Engineer: The site on this target, the probable transcription termination protein NusA from a Hadesarchaea archaeon, mixes acidic, basic and greasy side chains on a largely helical surface. How does an antibody cover the greasy parts without leaving buried charges unpaired?

The target sequence is: MSITLSEEEMRYISLLEMVSGVKARDCIFSEEENRLIFLVEKELVGLCVGKNGRHIKKLRRLLGKEVEVVGYSEDPEEFLRLLFAPVQLSSLTLTEEDGKKVAVVEVRPQEKGLAIGKAGARIKRAKKLAQRNLGIHNIIIR

The starting antibody Fv is: VH: QVQLVESGGGVVQPGRSLRLSCAASGFTFSKHSLHWVRQAPGKGLEWVAVIGDDGSSKRYADSVRGRFTISRDNSKNTLFLQVTSLRAEDTAVYYCAKSGAGQFWALAYWGQGTPVTVSS VL: DIQMTQSPSTLSASVGDRVTITCRASQSILIAVAWYQQKPGKAPKLLIYKASNLQSGVPSRFSGSGSGTEFTLTISSLQPDDFATYYCQQSIRYYTFGQGTKVDIK

Analyst: Every structure and effect here is computed rather than measured, by comparing predicted interfaces. Numbering is sequential along each chain, and residues without a heavy-chain or light-chain label belong to the target. Each candidate is made from the baseline, the best design so far.

Engineer: What happens to affinity when light-chain V33L+Y94N is introduced?

Analyst: Predicted affinity rises, and this becomes the baseline. Neither position touches the target steadily, before or after. Elsewhere, heavy-chain R59 gains a salt bridge with E8, and heavy-chain W105 a hydrogen bond to E7. The effect may be indirect, and neither mutation can be credited alone.

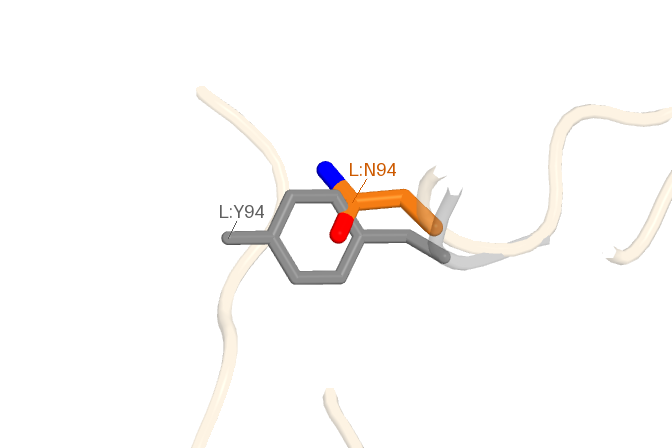
Light-chain Y94N, with no target residue near enough to draw; close-ups show old side chains gray, new ones orange and target residues blue. These views use one predicted model apiece and draw its polar contacts as dashes; the description keeps to bonds found in a majority of the models.

Engineer: Is heavy-chain S33Q an upgrade?

Analyst: No, a large predicted downgrade. The serine only grazes E7, and with glutamine the complex cannot be modelled reliably. The longer side chain may not fit there.

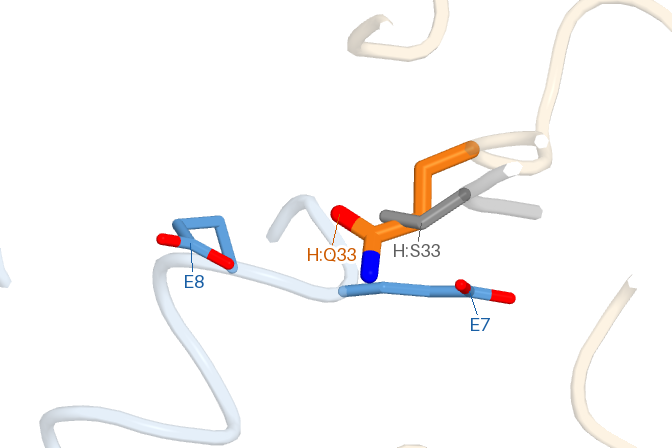
Heavy-chain S33Q beside target E7 and E8.

Engineer: How would you characterise the impact of heavy-chain S33T + light-chain I31V on the bound state?

Analyst: Its modelled stability is essentially unaltered. Threonine hydrogen-bonds to E7 through backbone and side chain, but heavy-chain W105 loses its bond to E7, a possible trade. Valine rests against M18 as isoleucine does.

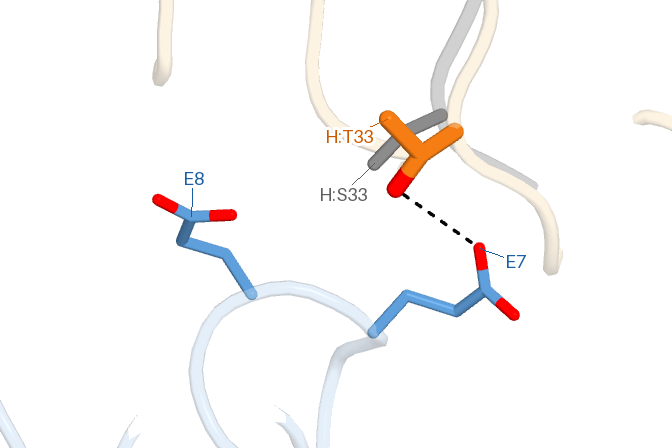
Heavy-chain S33T beside target E7 and E8.

Engineer: Does heavy-chain R59N reduce affinity?

Analyst: No, predicted affinity stays about level. Arginine pairs with E8 but sits near the like-charged R11. Asparagine makes no lasting contact, so attraction and repulsion may disappear together.

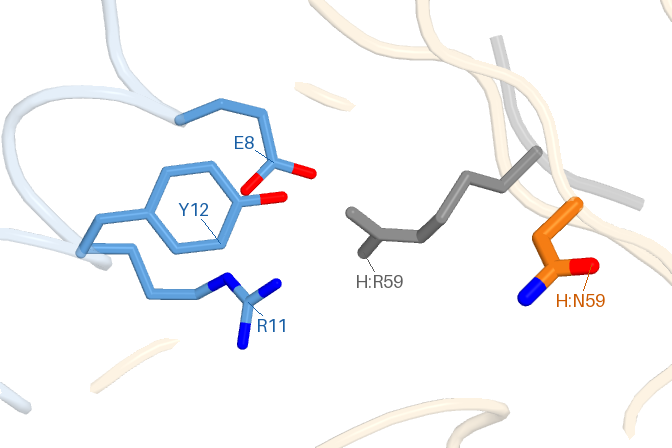
Heavy-chain R59N with target E8, R11 and Y12.

Engineer: Will heavy-chain S33T+W105Q let the binder engage more strongly?

Analyst: No, about as strongly, by prediction. Glutamine keeps tryptophan's hydrogen bond to E7 but gives up its packing against M10, R11 and S14, and the E8 salt bridge goes too. New bonds to E7 from the threonine backbone and heavy-chain H32 may compensate.

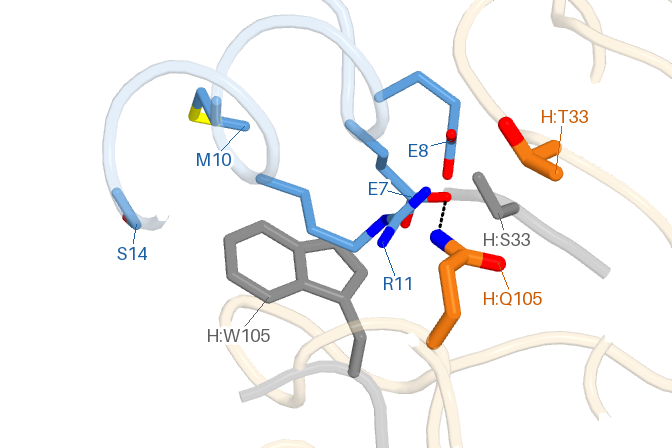
Heavy-chain S33T+W105Q with target E7, M10, R11 and S14.

Engineer: What happens to affinity with heavy-chain R59E?

Analyst: Predicted affinity holds steady. Reversing the charge swaps a salt bridge with E8 for one with K65, so either sign finds a partner here.

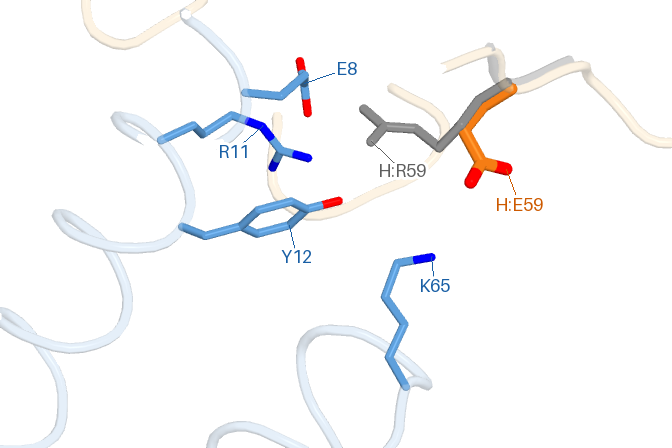
Heavy-chain R59E with target E8, R11 and K65.

Engineer: Is heavy-chain W105F + light-chain Y95W an upgrade?

Analyst: Yes, a predicted upgrade, and both are carried forward. In CDR-H3, phenylalanine gives up E7 and M10, keeps R11 and S14, and reaches L15 and M18, which suit a nonpolar ring. Heavy-chain F104 shifts from M18 to M10 and R11, while heavy-chain S99 gains a hydrogen bond to E7. The new light-chain tryptophan, like the tyrosine, only brushes the target. Repacking plausibly helps, but neither mutation is isolated.

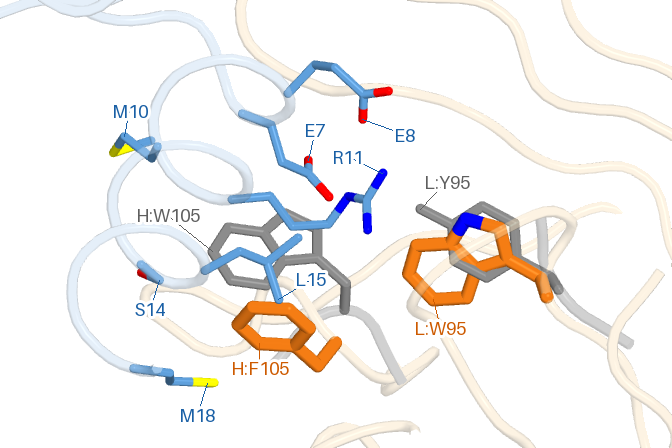
Heavy-chain W105F + light-chain Y95W with target R11, S14, L15 and M18.

Engineer: How does heavy-chain F104P affect the bound state?

Analyst: Its computed stability barely moves. Proline lies against E7, M10 and R11 just as phenylalanine does, suggesting that this spot needs no aromatic ring.

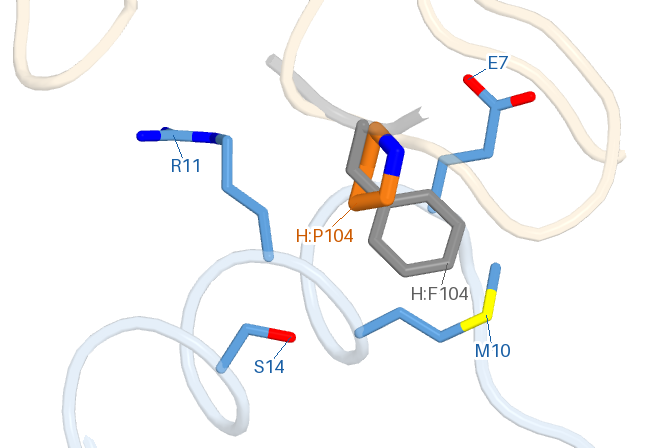
Heavy-chain F104P with target E7, M10 and R11.

Engineer: Does heavy-chain D53R + light-chain S28E reduce affinity?

Analyst: No, it leaves predicted affinity much as it is. Arginine keeps the S6 contact, bonds to the T4 backbone and pairs with E9, though near the positive R132. Glutamate pairs with K58 and leans on L62, which serine only skims. The cost of taking water from these charges may cancel the gains.

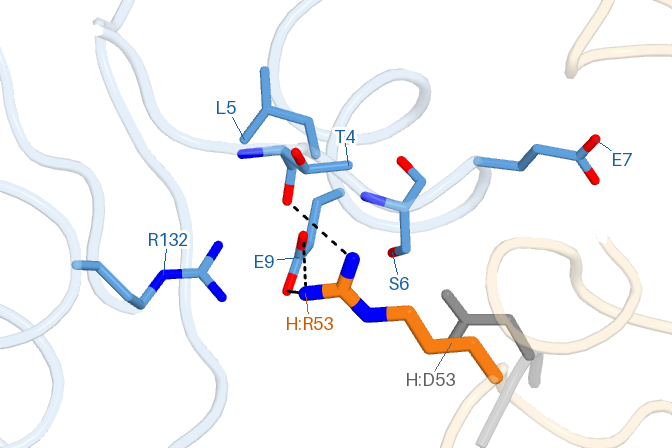
Heavy-chain D53R with target T4, S6, E9 and R132.

Engineer: Will heavy-chain K31N strengthen engagement?

Analyst: No, the binder is expected to engage about as strongly. Both residues scarcely reach E7, and a new hydrogen bond from heavy-chain D53 to the E7 backbone brings no evident benefit.

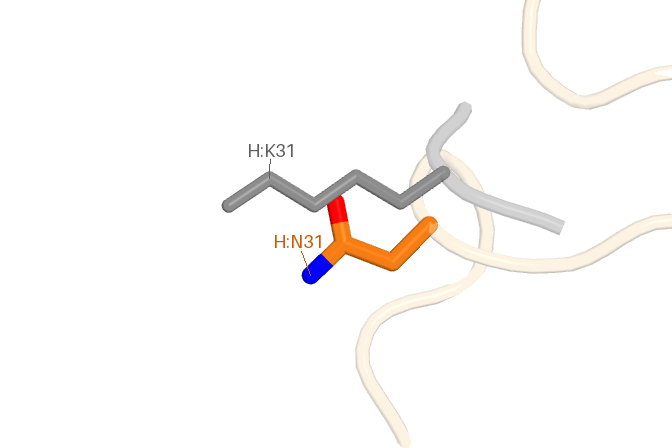
Heavy-chain K31N, with no target residue near enough to draw.

Engineer: What happens to affinity with heavy-chain D53N+R59F?

Analyst: Predicted affinity falls sharply. In the baseline these positions touch S6 and pair with E8. The candidate has no trustworthy bound arrangement, so contacts cannot explain the drop.

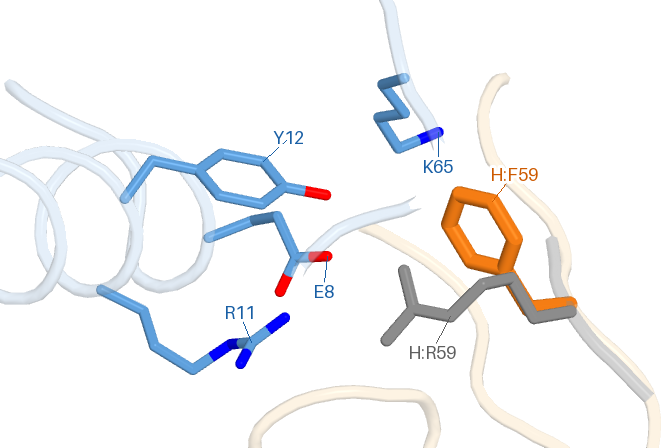
Heavy-chain R59F, laid onto the baseline's pose, with target E8, R11 and K65.

Engineer: Is heavy-chain R59D an upgrade?

Analyst: No, more of a predicted sidegrade. Aspartate has no stable contact, shedding both the E8 bridge and the repulsion from R11, while light-chain W95 settles against R11.

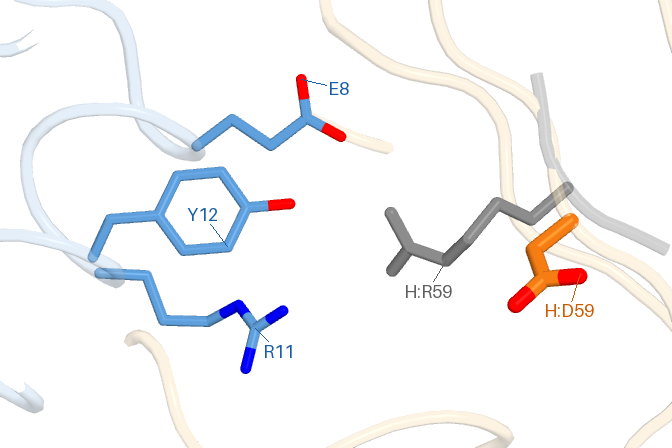
Heavy-chain R59D with target E8, R11 and Y12.

Engineer: How would you characterise the impact of heavy-chain D53N alone?

Analyst: The modelled bound state is about as stable. Asparagine keeps S6 and adds a hydrogen bond to the E7 backbone. The earlier collapse therefore points to heavy-chain R59F or the combination, perhaps because a nonpolar ring suits those charged surroundings poorly.

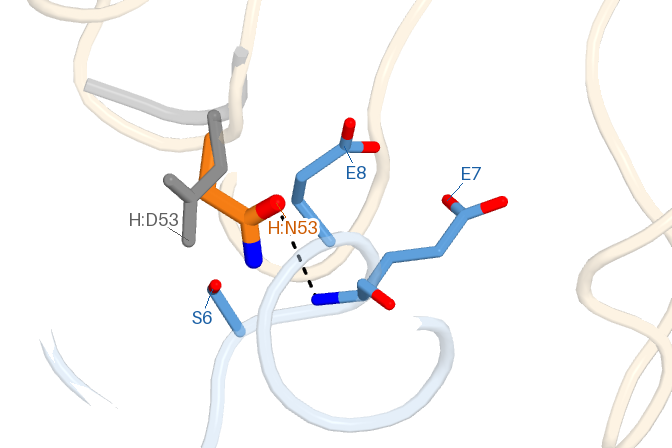
Heavy-chain D53N with target S6, E7 and E8.

Engineer: Does heavy-chain R59H+S99N reduce affinity?

Analyst: No, computed affinity is roughly unchanged. Histidine replaces the E8 salt bridge with a hydrogen bond, while asparagine loses serine's hydrogen bond to E7.

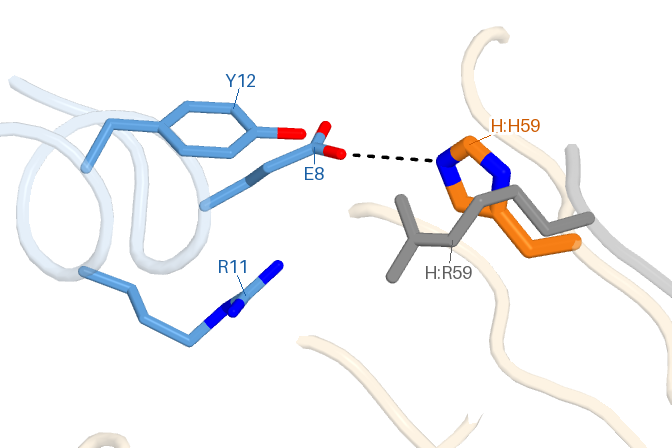
Heavy-chain R59H with target E8, R11 and Y12.

Engineer: Will heavy-chain R59H alone let the binder engage more strongly?

Analyst: Yes, more strongly in the prediction, and it becomes the baseline. Histidine, usually neutral, holds E8 without putting a like charge near R11, which may be its edge over arginine and over the replacements that abandon E8. Light-chain R93 also gains a bond to the L62 backbone, and light-chain W95 packs against R11. By comparison, heavy-chain S99N appears to cancel the benefit.

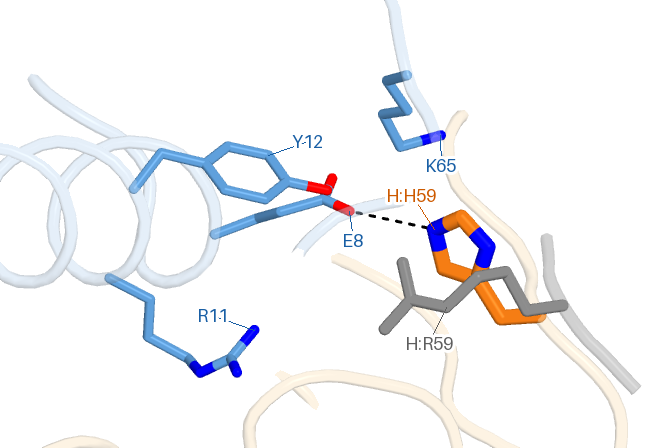
Heavy-chain R59H with target E8, R11, Y12 and K65.

Engineer: What happens to affinity with light-chain S91G+R93F?

Analyst: Predicted affinity falls steeply. Glycine retains serine's backbone bond to R11. Arginine hydrogen-bonds to the backbone of R61 and L62 and lies against L63, whereas phenylalanine has no side-chain donor and makes only glancing contacts. That loss is a plausible cause, though glycine may also loosen CDR-L3.

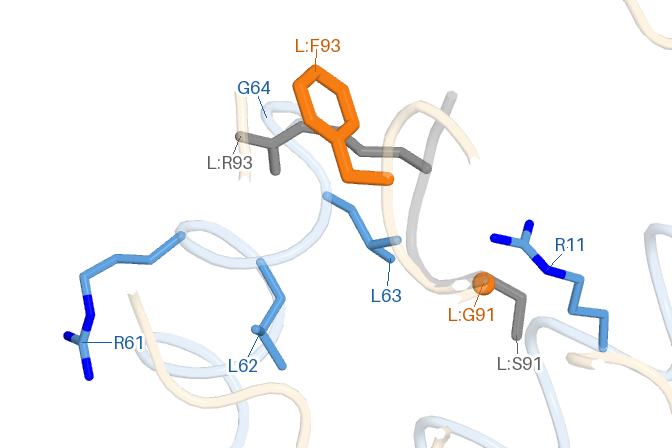
Light-chain S91G+R93F with target R11, R61, L62 and L63.

Engineer: Is heavy-chain S57N + light-chain I92M an upgrade?

Analyst: No, a severe predicted downgrade. In the baseline, serine hydrogen-bonds to E8, while isoleucine nestles against L15 and L62 and bonds to R11 through its backbone. The candidate cannot be placed with confidence, so either mutation, or both, could be responsible.

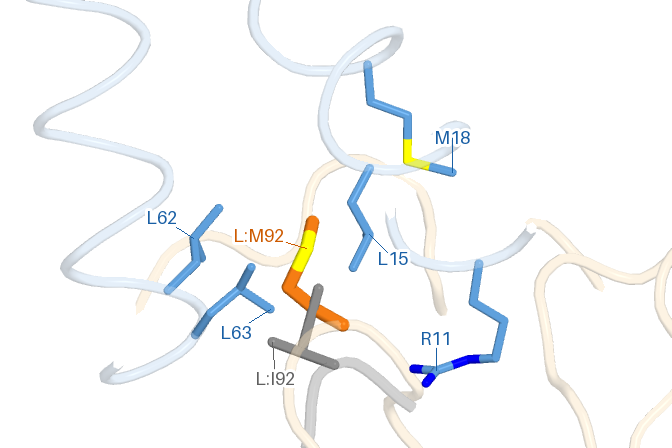
Light-chain I92M, laid onto the baseline's pose, with target R11, L15 and L62.

Engineer: Which design comes out best?

Analyst: The one carrying light-chain V33L+Y94N+Y95W and heavy-chain R59H+W105F. It is predicted to bind far better than the start, with moderate confidence in its interface.

Its sequence is: VH: QVQLVESGGGVVQPGRSLRLSCAASGFTFSKHSLHWVRQAPGKGLEWVAVIGDDGSSKHYADSVRGRFTISRDNSKNTLFLQVTSLRAEDTAVYYCAKSGAGQFFALAYWGQGTPVTVSS VL: DIQMTQSPSTLSASVGDRVTITCRASQSILIALAWYQQKPGKAPKLLIYKASNLQSGVPSRFSGSGSGTEFTLTISSLQPDDFATYYCQQSIRNWTFGQGTKVDIK

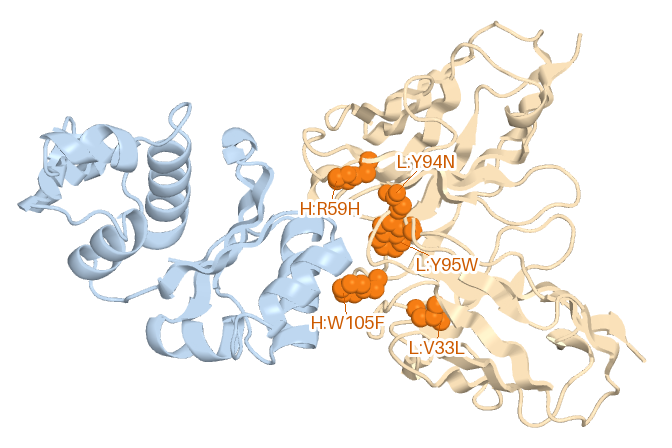
The final complex, target pale blue and binder pale orange, with side chains that differ from the start as orange spheres.

Engineer: What does this target want from a binder?

Analyst: The predictions favor nonpolar cover over L15, M18 and L62, supplied by heavy-chain F105 and light-chain L30, I31 and I92. Heavy-chain position 104 covers E7, M10 and R11 with either phenylalanine or proline. R11 also takes backbone hydrogen bonds from light-chain S91 and I92, with light-chain W95 alongside.

For the acidic residues, they favor compact, neutral hydrogen-bonding partners: heavy-chain S99 and the heavy-chain S33 backbone for E7, and heavy-chain S57 and H59 for E8. Light-chain R93 supplies donors to the backbone of R61 and L62.

They argue against glutamine at heavy-chain 33, asparagine at heavy-chain 99, and the pairs heavy-chain D53N+R59F, light-chain S91G+R93F and heavy-chain S57N + light-chain I92M. Extra salt bridges at the rim bring no predicted gain.